Scientist: A tryptophan sits one residue from the end of this target's chain, on a loop in the binding site. The target is the YchJ-like middle NTF2-like domain-containing protein from Microbulbifer, and the binder is a nanobody.

Target sequence: MSQLCHCCSGKPFAHCCGLYLSGQAYPNTAEALMRSRFSAYVTGNLPYLRKSWHPDTCPDLSADDLNTDWCRLEVVKSKQGLKKSVVEFTAWFRNGDGSGESALHEISLFKLYKKRWVYVEPLSDWP

Starting nanobody: EVQLVESGGGLVKPGGSLRLSCAASGFTFAFNYMAWFRQAPGKEREFVSAISFERVTKYADSVKGRFTISRDNAKNSLYLQMNSLRAEDTAVYYCAAKLYGADGISFLYWGQGTLVTVSS

This is the structural model for those sequences.
Amino acid sequence: MSQLCHCCSGKPFAHCCGLYLSGQAYPNTAEALMRSRFSAYVTGNLPYLRKSWHPDTCPDLSADDLNTDWCRLEVVKSKQGLKKSVVEFTAWFRNGDGSGESALHEISLFKLYKKRWVYVEPLSDWP
Amino acid sequence: EVQLVESGGGLVKPGGSLRLSCAASGFTFAFNYMAWFRQAPGKEREFVSAISFERVTKYADSVKGRFTISRDNAKNSLYLQMNSLRAEDTAVYYCAAKLYGADGISFLYWGQGTLVTVSS
């Protein structure tokens, strides 16, 4: 057991996001869902991204949308509600030109949809 | 370093269509928030539409149903399809990108704009 989870939780992948990406379980909190979605981006798991997305906001994703060298995630804050939840995070990716890393910051809205947490949209970090 | 170059503006009659393009360079396009803003003469710059790195979209109420934002990550390009154009859509349209440094601090970068004139 040596591989740590891509989501930077400090847990082994097999006992963290690996459970969700394999379909053995589904996340029961928005934070767990958000971490699993980051790991899905890292591993190129398009079906998982679509499954975990609110159908009203899910875009037409392609493999080209997953071609990024994501390397680190930090969950800054999460607020878990009964039907709505918010997760604030920073994620880093390595620049393709070798110039180091760049960041992305988002405050994300999650909702309970058909008894599962799903990603809806970014809140307030819009340009 | 960071460059955003708009094109596709022009003169069009009410009810017509235009497609604006924004060519981006100097940053990793696929993973940044992109937006369109516009500024009519004598007015403040106003939000038109935005698209997240995950392709979630937002629109100003005045353009919903008429304008469509999209991105092509393979071509490092942002688009705005403008249908059912009205005189009040006349403005200089600006492409914008929100970028974060490694420290998490963000900046909004702007193109030079492209003029759209809707006139009979």

How should I read the comparisons?

Colleague: Structures and outcomes alike are computed, not measured, and reflect how a prediction model judges the interface. Numbering runs sequentially along each chain, without an antibody scheme.

Scientist: What does Tyr33Thr do in the binder's CDR1?

Colleague: The modelled interaction gets weaker. The tyrosine lies against target Leu104, Pro122, Trp126 and Pro127 and hydrogen bonds to Glu106. Threonine is probably too short to span them, though the variant has no reliable placement to confirm that.

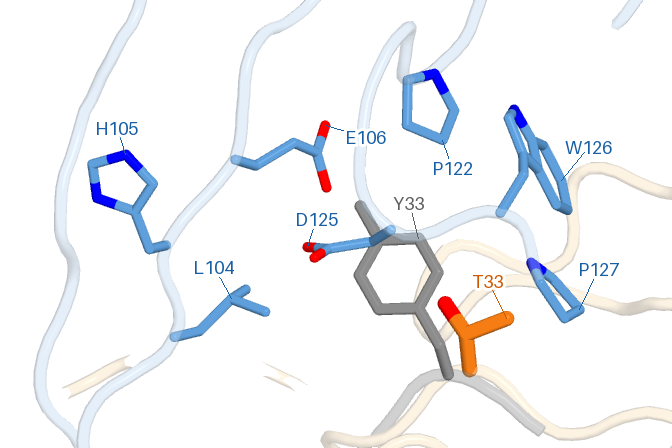
Tyr33Thr, with the old side chain gray, the new one orange, and target residues including Glu106, Pro122 and Trp126 blue. In every panel, a dashed line is a polar contact in that particular model; some don't hold up in repeat predictions, and the text doesn't count them.

Scientist: And Glu54Leu, in CDR2?

Colleague: It is predicted to be neutral. Glutamate forms a salt bridge with target Arg37 and hydrogen bonds to Tyr41 and Tyr119, but sits near the like charge of Glu106. Leucine keeps only the packing against target Tyr41, Trp53 and Tyr119, and binder Tyr33 loses touch with target Leu104. Relief from repulsion may offset the lost bonds.

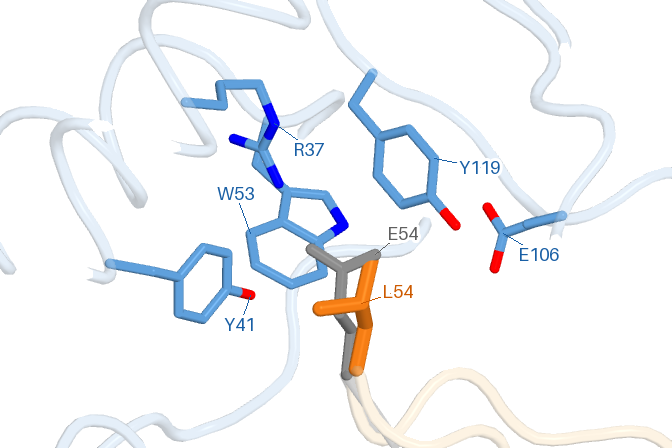
Glu54Leu beside target Arg37, Tyr41, Trp53, Glu106 and Tyr119.

Scientist: What about Phe53Asp next door?

Colleague: That is expected to reduce affinity sharply. The binder's phenylalanine rests on target Leu104, a nonpolar partner that would poorly repay aspartate for shedding its water. This is an inference, since the variant's binding position is uncertain.

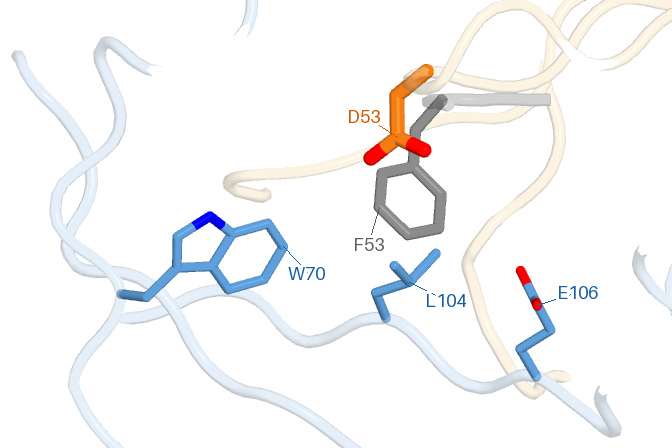
Phe53Asp laid onto the earlier design's pose, near target Trp70, Leu104 and Glu106.

Scientist: How does Ser52Ile + Glu54Gln + Arg55Phe + Tyr100Met fare, across CDR2 and CDR3?

Colleague: The set is predicted to be deleterious. Originally, binder Ser52 touches target Trp126, binder Glu54 and Arg55 pair with target Arg37 and Asp65, and binder Tyr100 lies along the target strand from Ala103 to His105. The replacements cannot form those salt bridges, but no dependable structure emerges and the blame cannot be divided here.

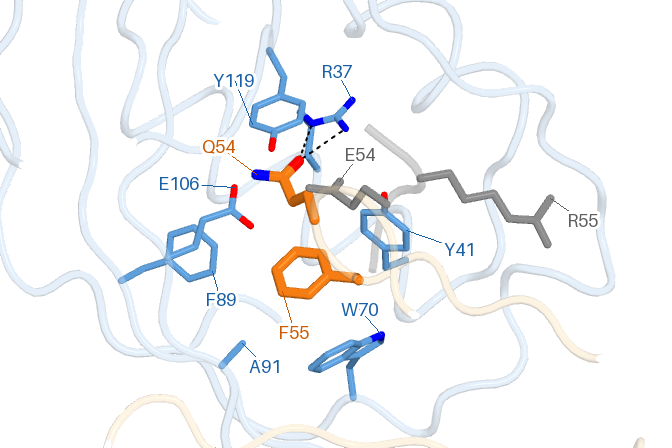
Glu54Gln + Arg55Phe from the combined variant, with target residues including Arg37, Tyr41 and Trp70.

Scientist: What happens with Tyr33Leu?

Colleague: Predicted binding weakens. Leucine is hydrophobic, but lacks the flat ring that meets target Pro122 and Trp126 and the hydroxyl that reaches Glu106. Its own contacts are unresolved, yet nonpolar character alone seems insufficient.

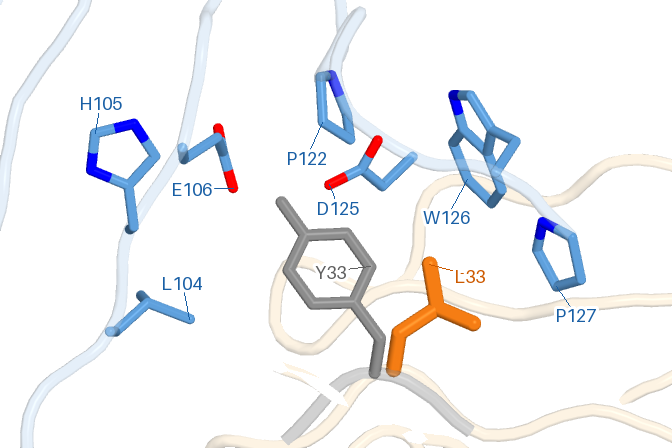
Tyr33Leu near target Leu104, Glu106, Pro122 and Trp126.

Scientist: And Ala102Ser, in CDR3?

Colleague: Expected affinity stays about the same. Alanine's backbone hydrogen bonds to target Trp92, whereas serine only grazes Trp92 and Glu101. Binder Asn73 also loses its bond to target Asp65, suggesting that neither bond is decisive.

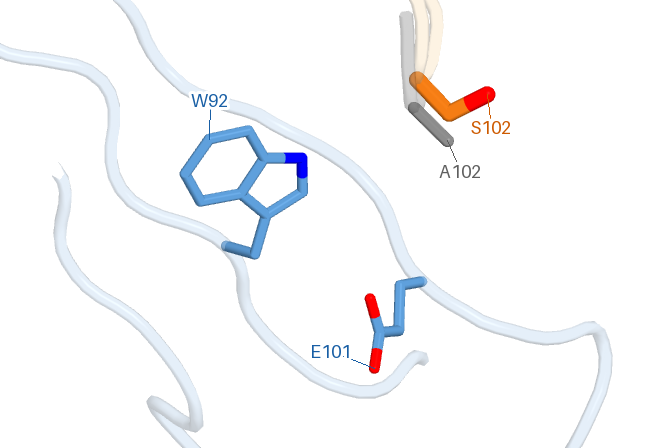
Ala102Ser beside target Trp92 and Glu101.

Scientist: What does Ser52Ile do alone?

Colleague: The modelled interaction gets much weaker. The small serine fits against target Trp126, and a bulky, branched isoleucine may crowd that spot, although the model cannot place this variant with confidence. It could also have contributed to the earlier combination's decline.

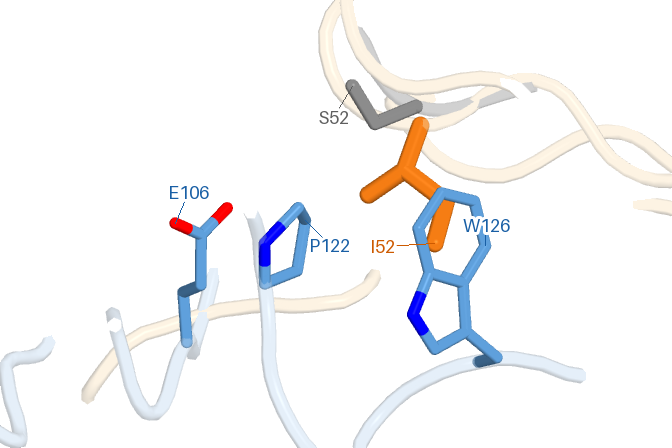
Ser52Ile laid onto the earlier design's pose, near target Glu106, Pro122 and Trp126.

Scientist: How about Tyr33Val?

Colleague: It is expected to reduce affinity, with no trustworthy bound structure. Like threonine and leucine, valine probably cannot reproduce tyrosine's reach from target Glu106 to Trp126. The starting nanobody remains the best design so far.

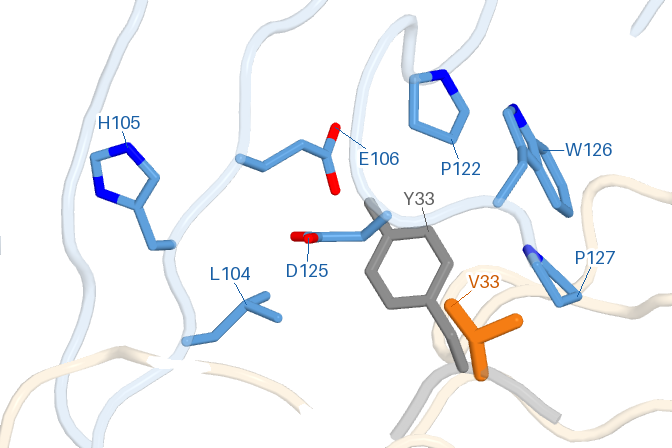
Tyr33Val with target residues including Glu106, Trp126 and Pro127.

Scientist: What comes of Phe31Pro + Met34Phe + Glu54Leu + Tyr100Thr, spanning all three CDRs?

Colleague: The modelled interaction gets much stronger, making this the best design so far. Proline keeps phenylalanine's contacts with target Thr68, Trp70 and Phe93. Binder Phe34 brushes target Pro127, where methionine had no steady contact, and leucine retains the aromatic packing at position 54. Threonine trades tyrosine's broad strand coverage for packing and a backbone-to-backbone hydrogen bond with target Ala103. Binder Thr28 also gains a bond to target Asn95. No single change can take the credit, and Glu54Leu alone looks neutral. All four carry forward.

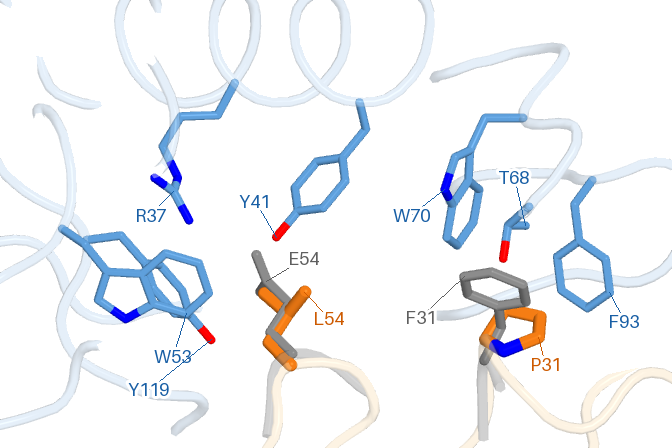
Glu54Leu + Phe31Pro from the combined variant, with target residues including Tyr41, Trp53, Trp70 and Phe93.

Scientist: On that background, what does Thr100Asn do?

Colleague: It is predicted to be deleterious. Both residues touch target Ala103 and make the same backbone hydrogen bond with it, so the contacts do not explain the difference.

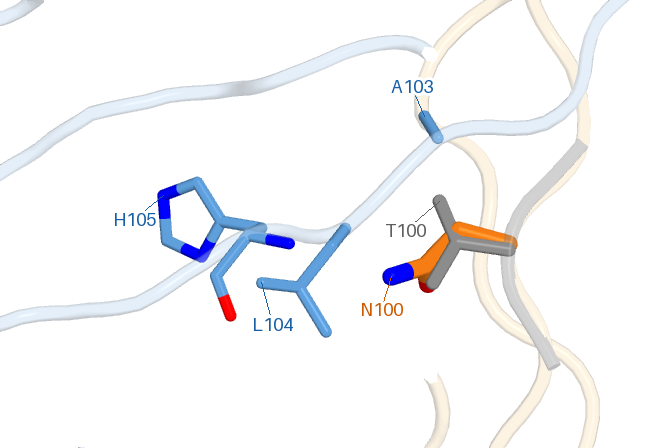
Thr100Asn beside target Ala103, Leu104 and His105.

Scientist: And Asn32Ser, in CDR1?

Colleague: This change is expected to enhance affinity, and it is kept. Asparagine skims target Phe93 and Ala103, while serine skims Leu104 and His105. The binder shifts, bringing its Phe29 onto target Ala103 and His105 and its Ala30 onto target Phe93. Meanwhile, binder Thr28 leaves target Phe93 and Asn95, and binder Pro31 leaves target Thr68. The gain may come from this reseating of the loop.

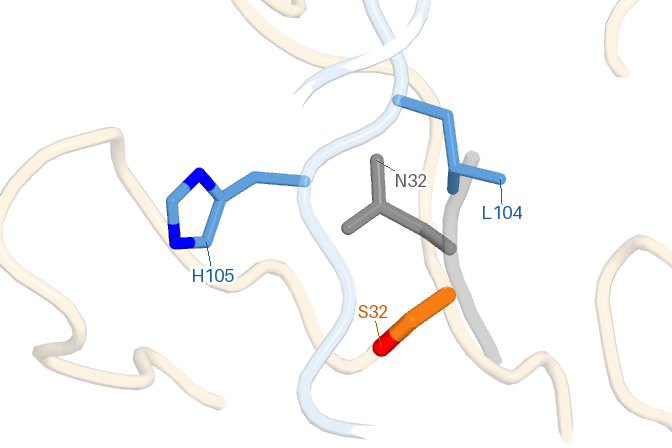
Asn32Ser with the old binder laid onto the new pose, near target Leu104 and His105.

Scientist: What if Leu54Glu restores the glutamate?

Colleague: Predicted binding is essentially unchanged, so leucine stays. Glutamate keeps contact with target Trp53 and Tyr119 and hydrogen bonds to the latter, but loses Tyr41 and approaches the negative Glu106. Binder Arg55 and Lys98 also switch some contacts. These gains and losses may cancel.

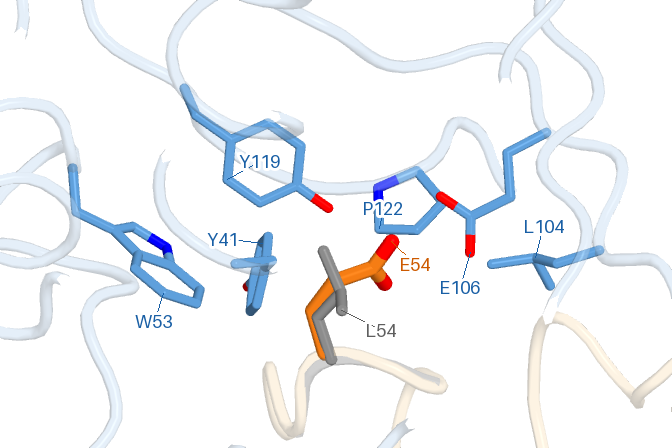
Leu54Glu among target Tyr41, Trp53, Glu106 and Tyr119.

Scientist: How does Ala30Pro + Phe53Trp + Lys98Arg + Thr100Leu fare, across the three CDRs?

Colleague: Together they weaken the modelled interaction. Proline touches target Phe93 and Ala103 but loses alanine's backbone bond to Ala103, plausibly because it has no amide hydrogen. Arginine forms a salt bridge with target Asp125 in place of lysine's bond to that backbone. Tryptophan keeps target Trp70, Phe93 and Leu104, and leucine keeps target His105. The lost bond at position 30 is a possible cause, but it is not isolated.

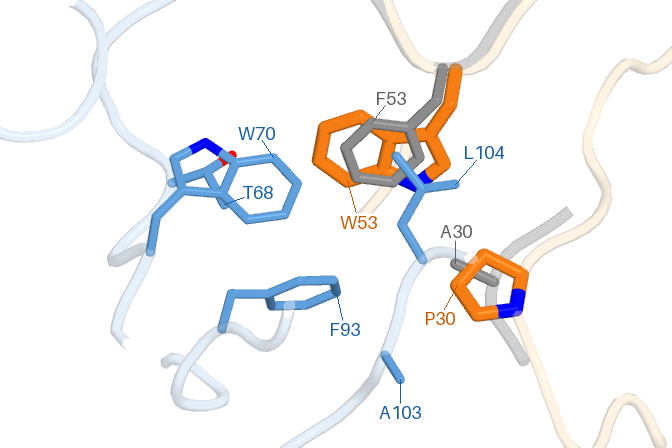
Phe53Trp + Ala30Pro from the combined variant, near target Trp70, Phe93, Ala103 and Leu104.

Scientist: And Phe53Trp by itself?

Colleague: It is expected to reduce affinity. The larger ring keeps target Trp70 and Leu104, exchanges Phe93 for Tyr41, and hydrogen bonds to Glu106. The binder also moves, undoing the Phe29 and Ala30 packing that came with Asn32Ser. The added bond apparently does not pay for that rearrangement.

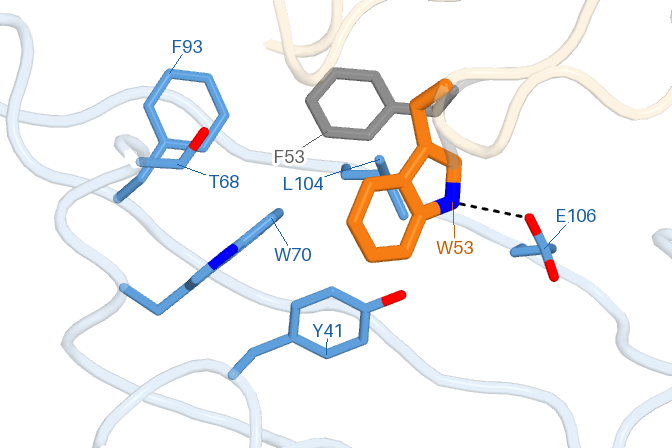
Phe53Trp among target Tyr41, Trp70, Phe93, Leu104 and Glu106.

Scientist: What does Leu54Met do?

Colleague: The change is predicted to be deleterious. Methionine meets target Tyr41, Trp53 and Tyr119 just as leucine does, but the binder shifts and again loses its Phe29 and Ala30 packing. The cost may therefore arise away from the changed residue.

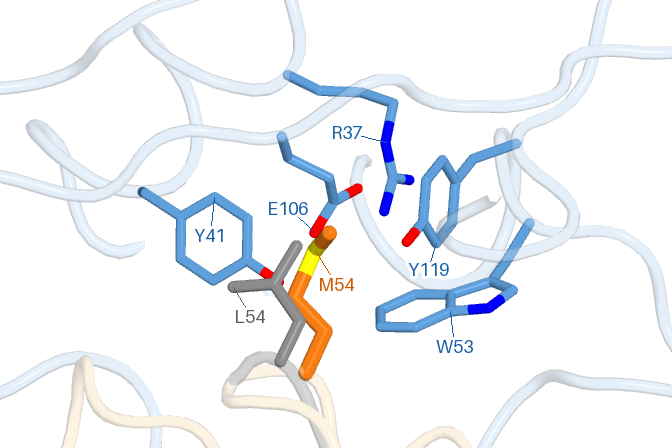
Leu54Met with target residues including Tyr41, Trp53 and Tyr119.

Scientist: And Leu54Gly?

Colleague: That is predicted to be neutral, and leucine is retained. Glycine gives up leucine's aromatic packing and only brushes target Trp53 and Pro59. Binder Lys98 and Leu108 gain contact with target Trp126, while hydrogen bonds to the backbones of target Asp60 and Asp125 disappear. Side-chain packing at position 54 seems dispensable.

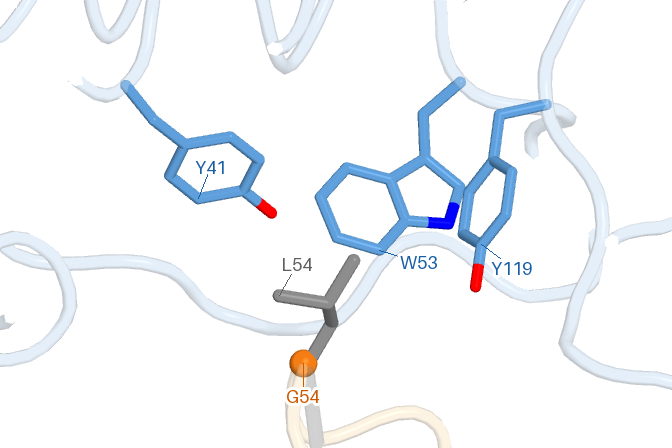
Leu54Gly beside target Tyr41, Trp53 and Tyr119.

Scientist: What about Leu108Asp, in CDR3?

Colleague: It is predicted to be beneficial and joins the best design so far. Leucine touches target Pro127, whereas aspartate lies against Trp126 and hydrogen bonds to it. That tryptophan gains binder Ala96 and Lys98 as neighbours and loses binder Ala50, while binder Phe53 reaches target Thr68. Better seating of the tryptophan may outweigh both the nearby negative charge of target Asp125 and the loss of binder Lys98's bond to its backbone.

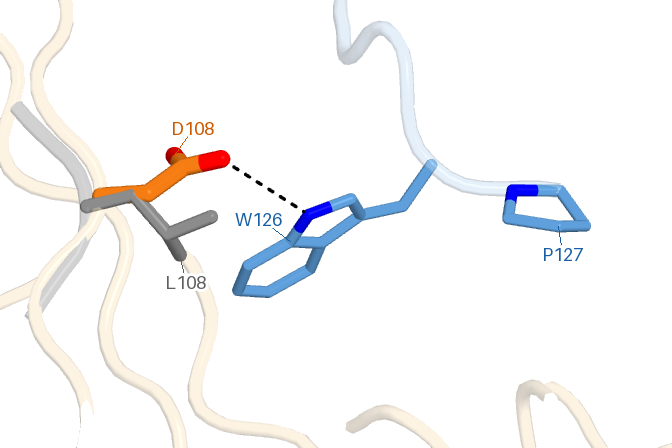
Leu108Asp beside target Trp126 and Pro127.

Scientist: What does the reversal Ser32Asn do here?

Colleague: Expected affinity holds about level, so serine stays. Serine lightly touches target Leu104, His105 and Pro122, while asparagine hydrogen bonds to the His105 backbone. Serine's earlier advantage thus appears to depend on the rest of the binder.

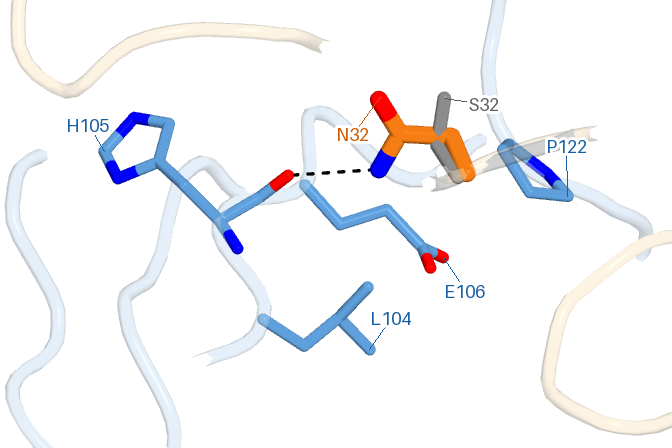
Ser32Asn near target Leu104, His105, Glu106 and Pro122.

Scientist: Which design ranks highest overall?

Colleague: The one carrying Phe31Pro + Asn32Ser + Met34Phe + Glu54Leu + Tyr100Thr + Leu108Asp. Its interface is confidently modelled, and its predicted binding is far stronger than the starting nanobody's.

Its sequence: EVQLVESGGGLVKPGGSLRLSCAASGFTFAPSYFAWFRQAPGKEREFVSAISFLRVTKYADSVKGRFTISRDNAKNSLYLQMNSLRAEDTAVYYCAAKLTGADGISFDYWGQGTLVTVSS

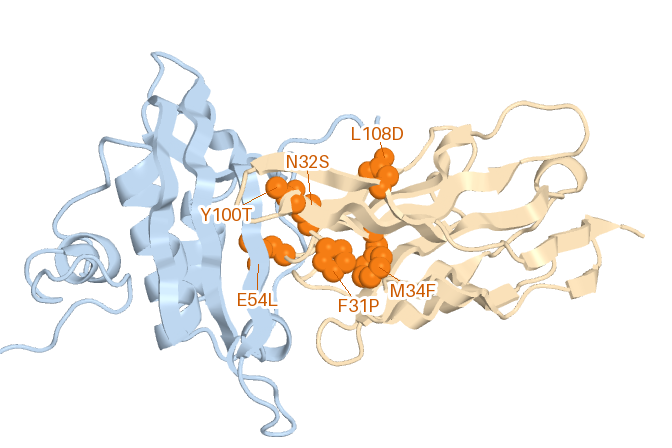
The whole final complex, with the target pale blue, the binder pale orange, and side chains that differ from the start as orange spheres.

Scientist: So what does this target want from a binder?

Colleague: The predictions favor enclosing target Trp126, here with binder Tyr33, Ala35, Phe37, Ala96 and Lys98, plus a hydrogen bond from Asp108. They favor phenylalanine at binder position 53, against target Thr68, Trp70, Phe93 and Leu104, and a small serine at binder position 52. Binder Phe29, Ala30 and Thr100 hold the target strand at Ala103 and His105. Salt bridges join binder Arg55, Lys58 and Lys98 to target Asp65, Glu121 and Asp125, respectively, though their individual worth is untested.

In the binder, the predictions argue against replacing Tyr33 with smaller nonaromatic residues, and against isoleucine at 52, aspartate or tryptophan at 53, and asparagine at 100. Position 54 accepts leucine, glutamate or glycine, but fares worse with methionine. Even a conservative change is suspect if it pulls CDR1 away from its modelled seat on the target strand.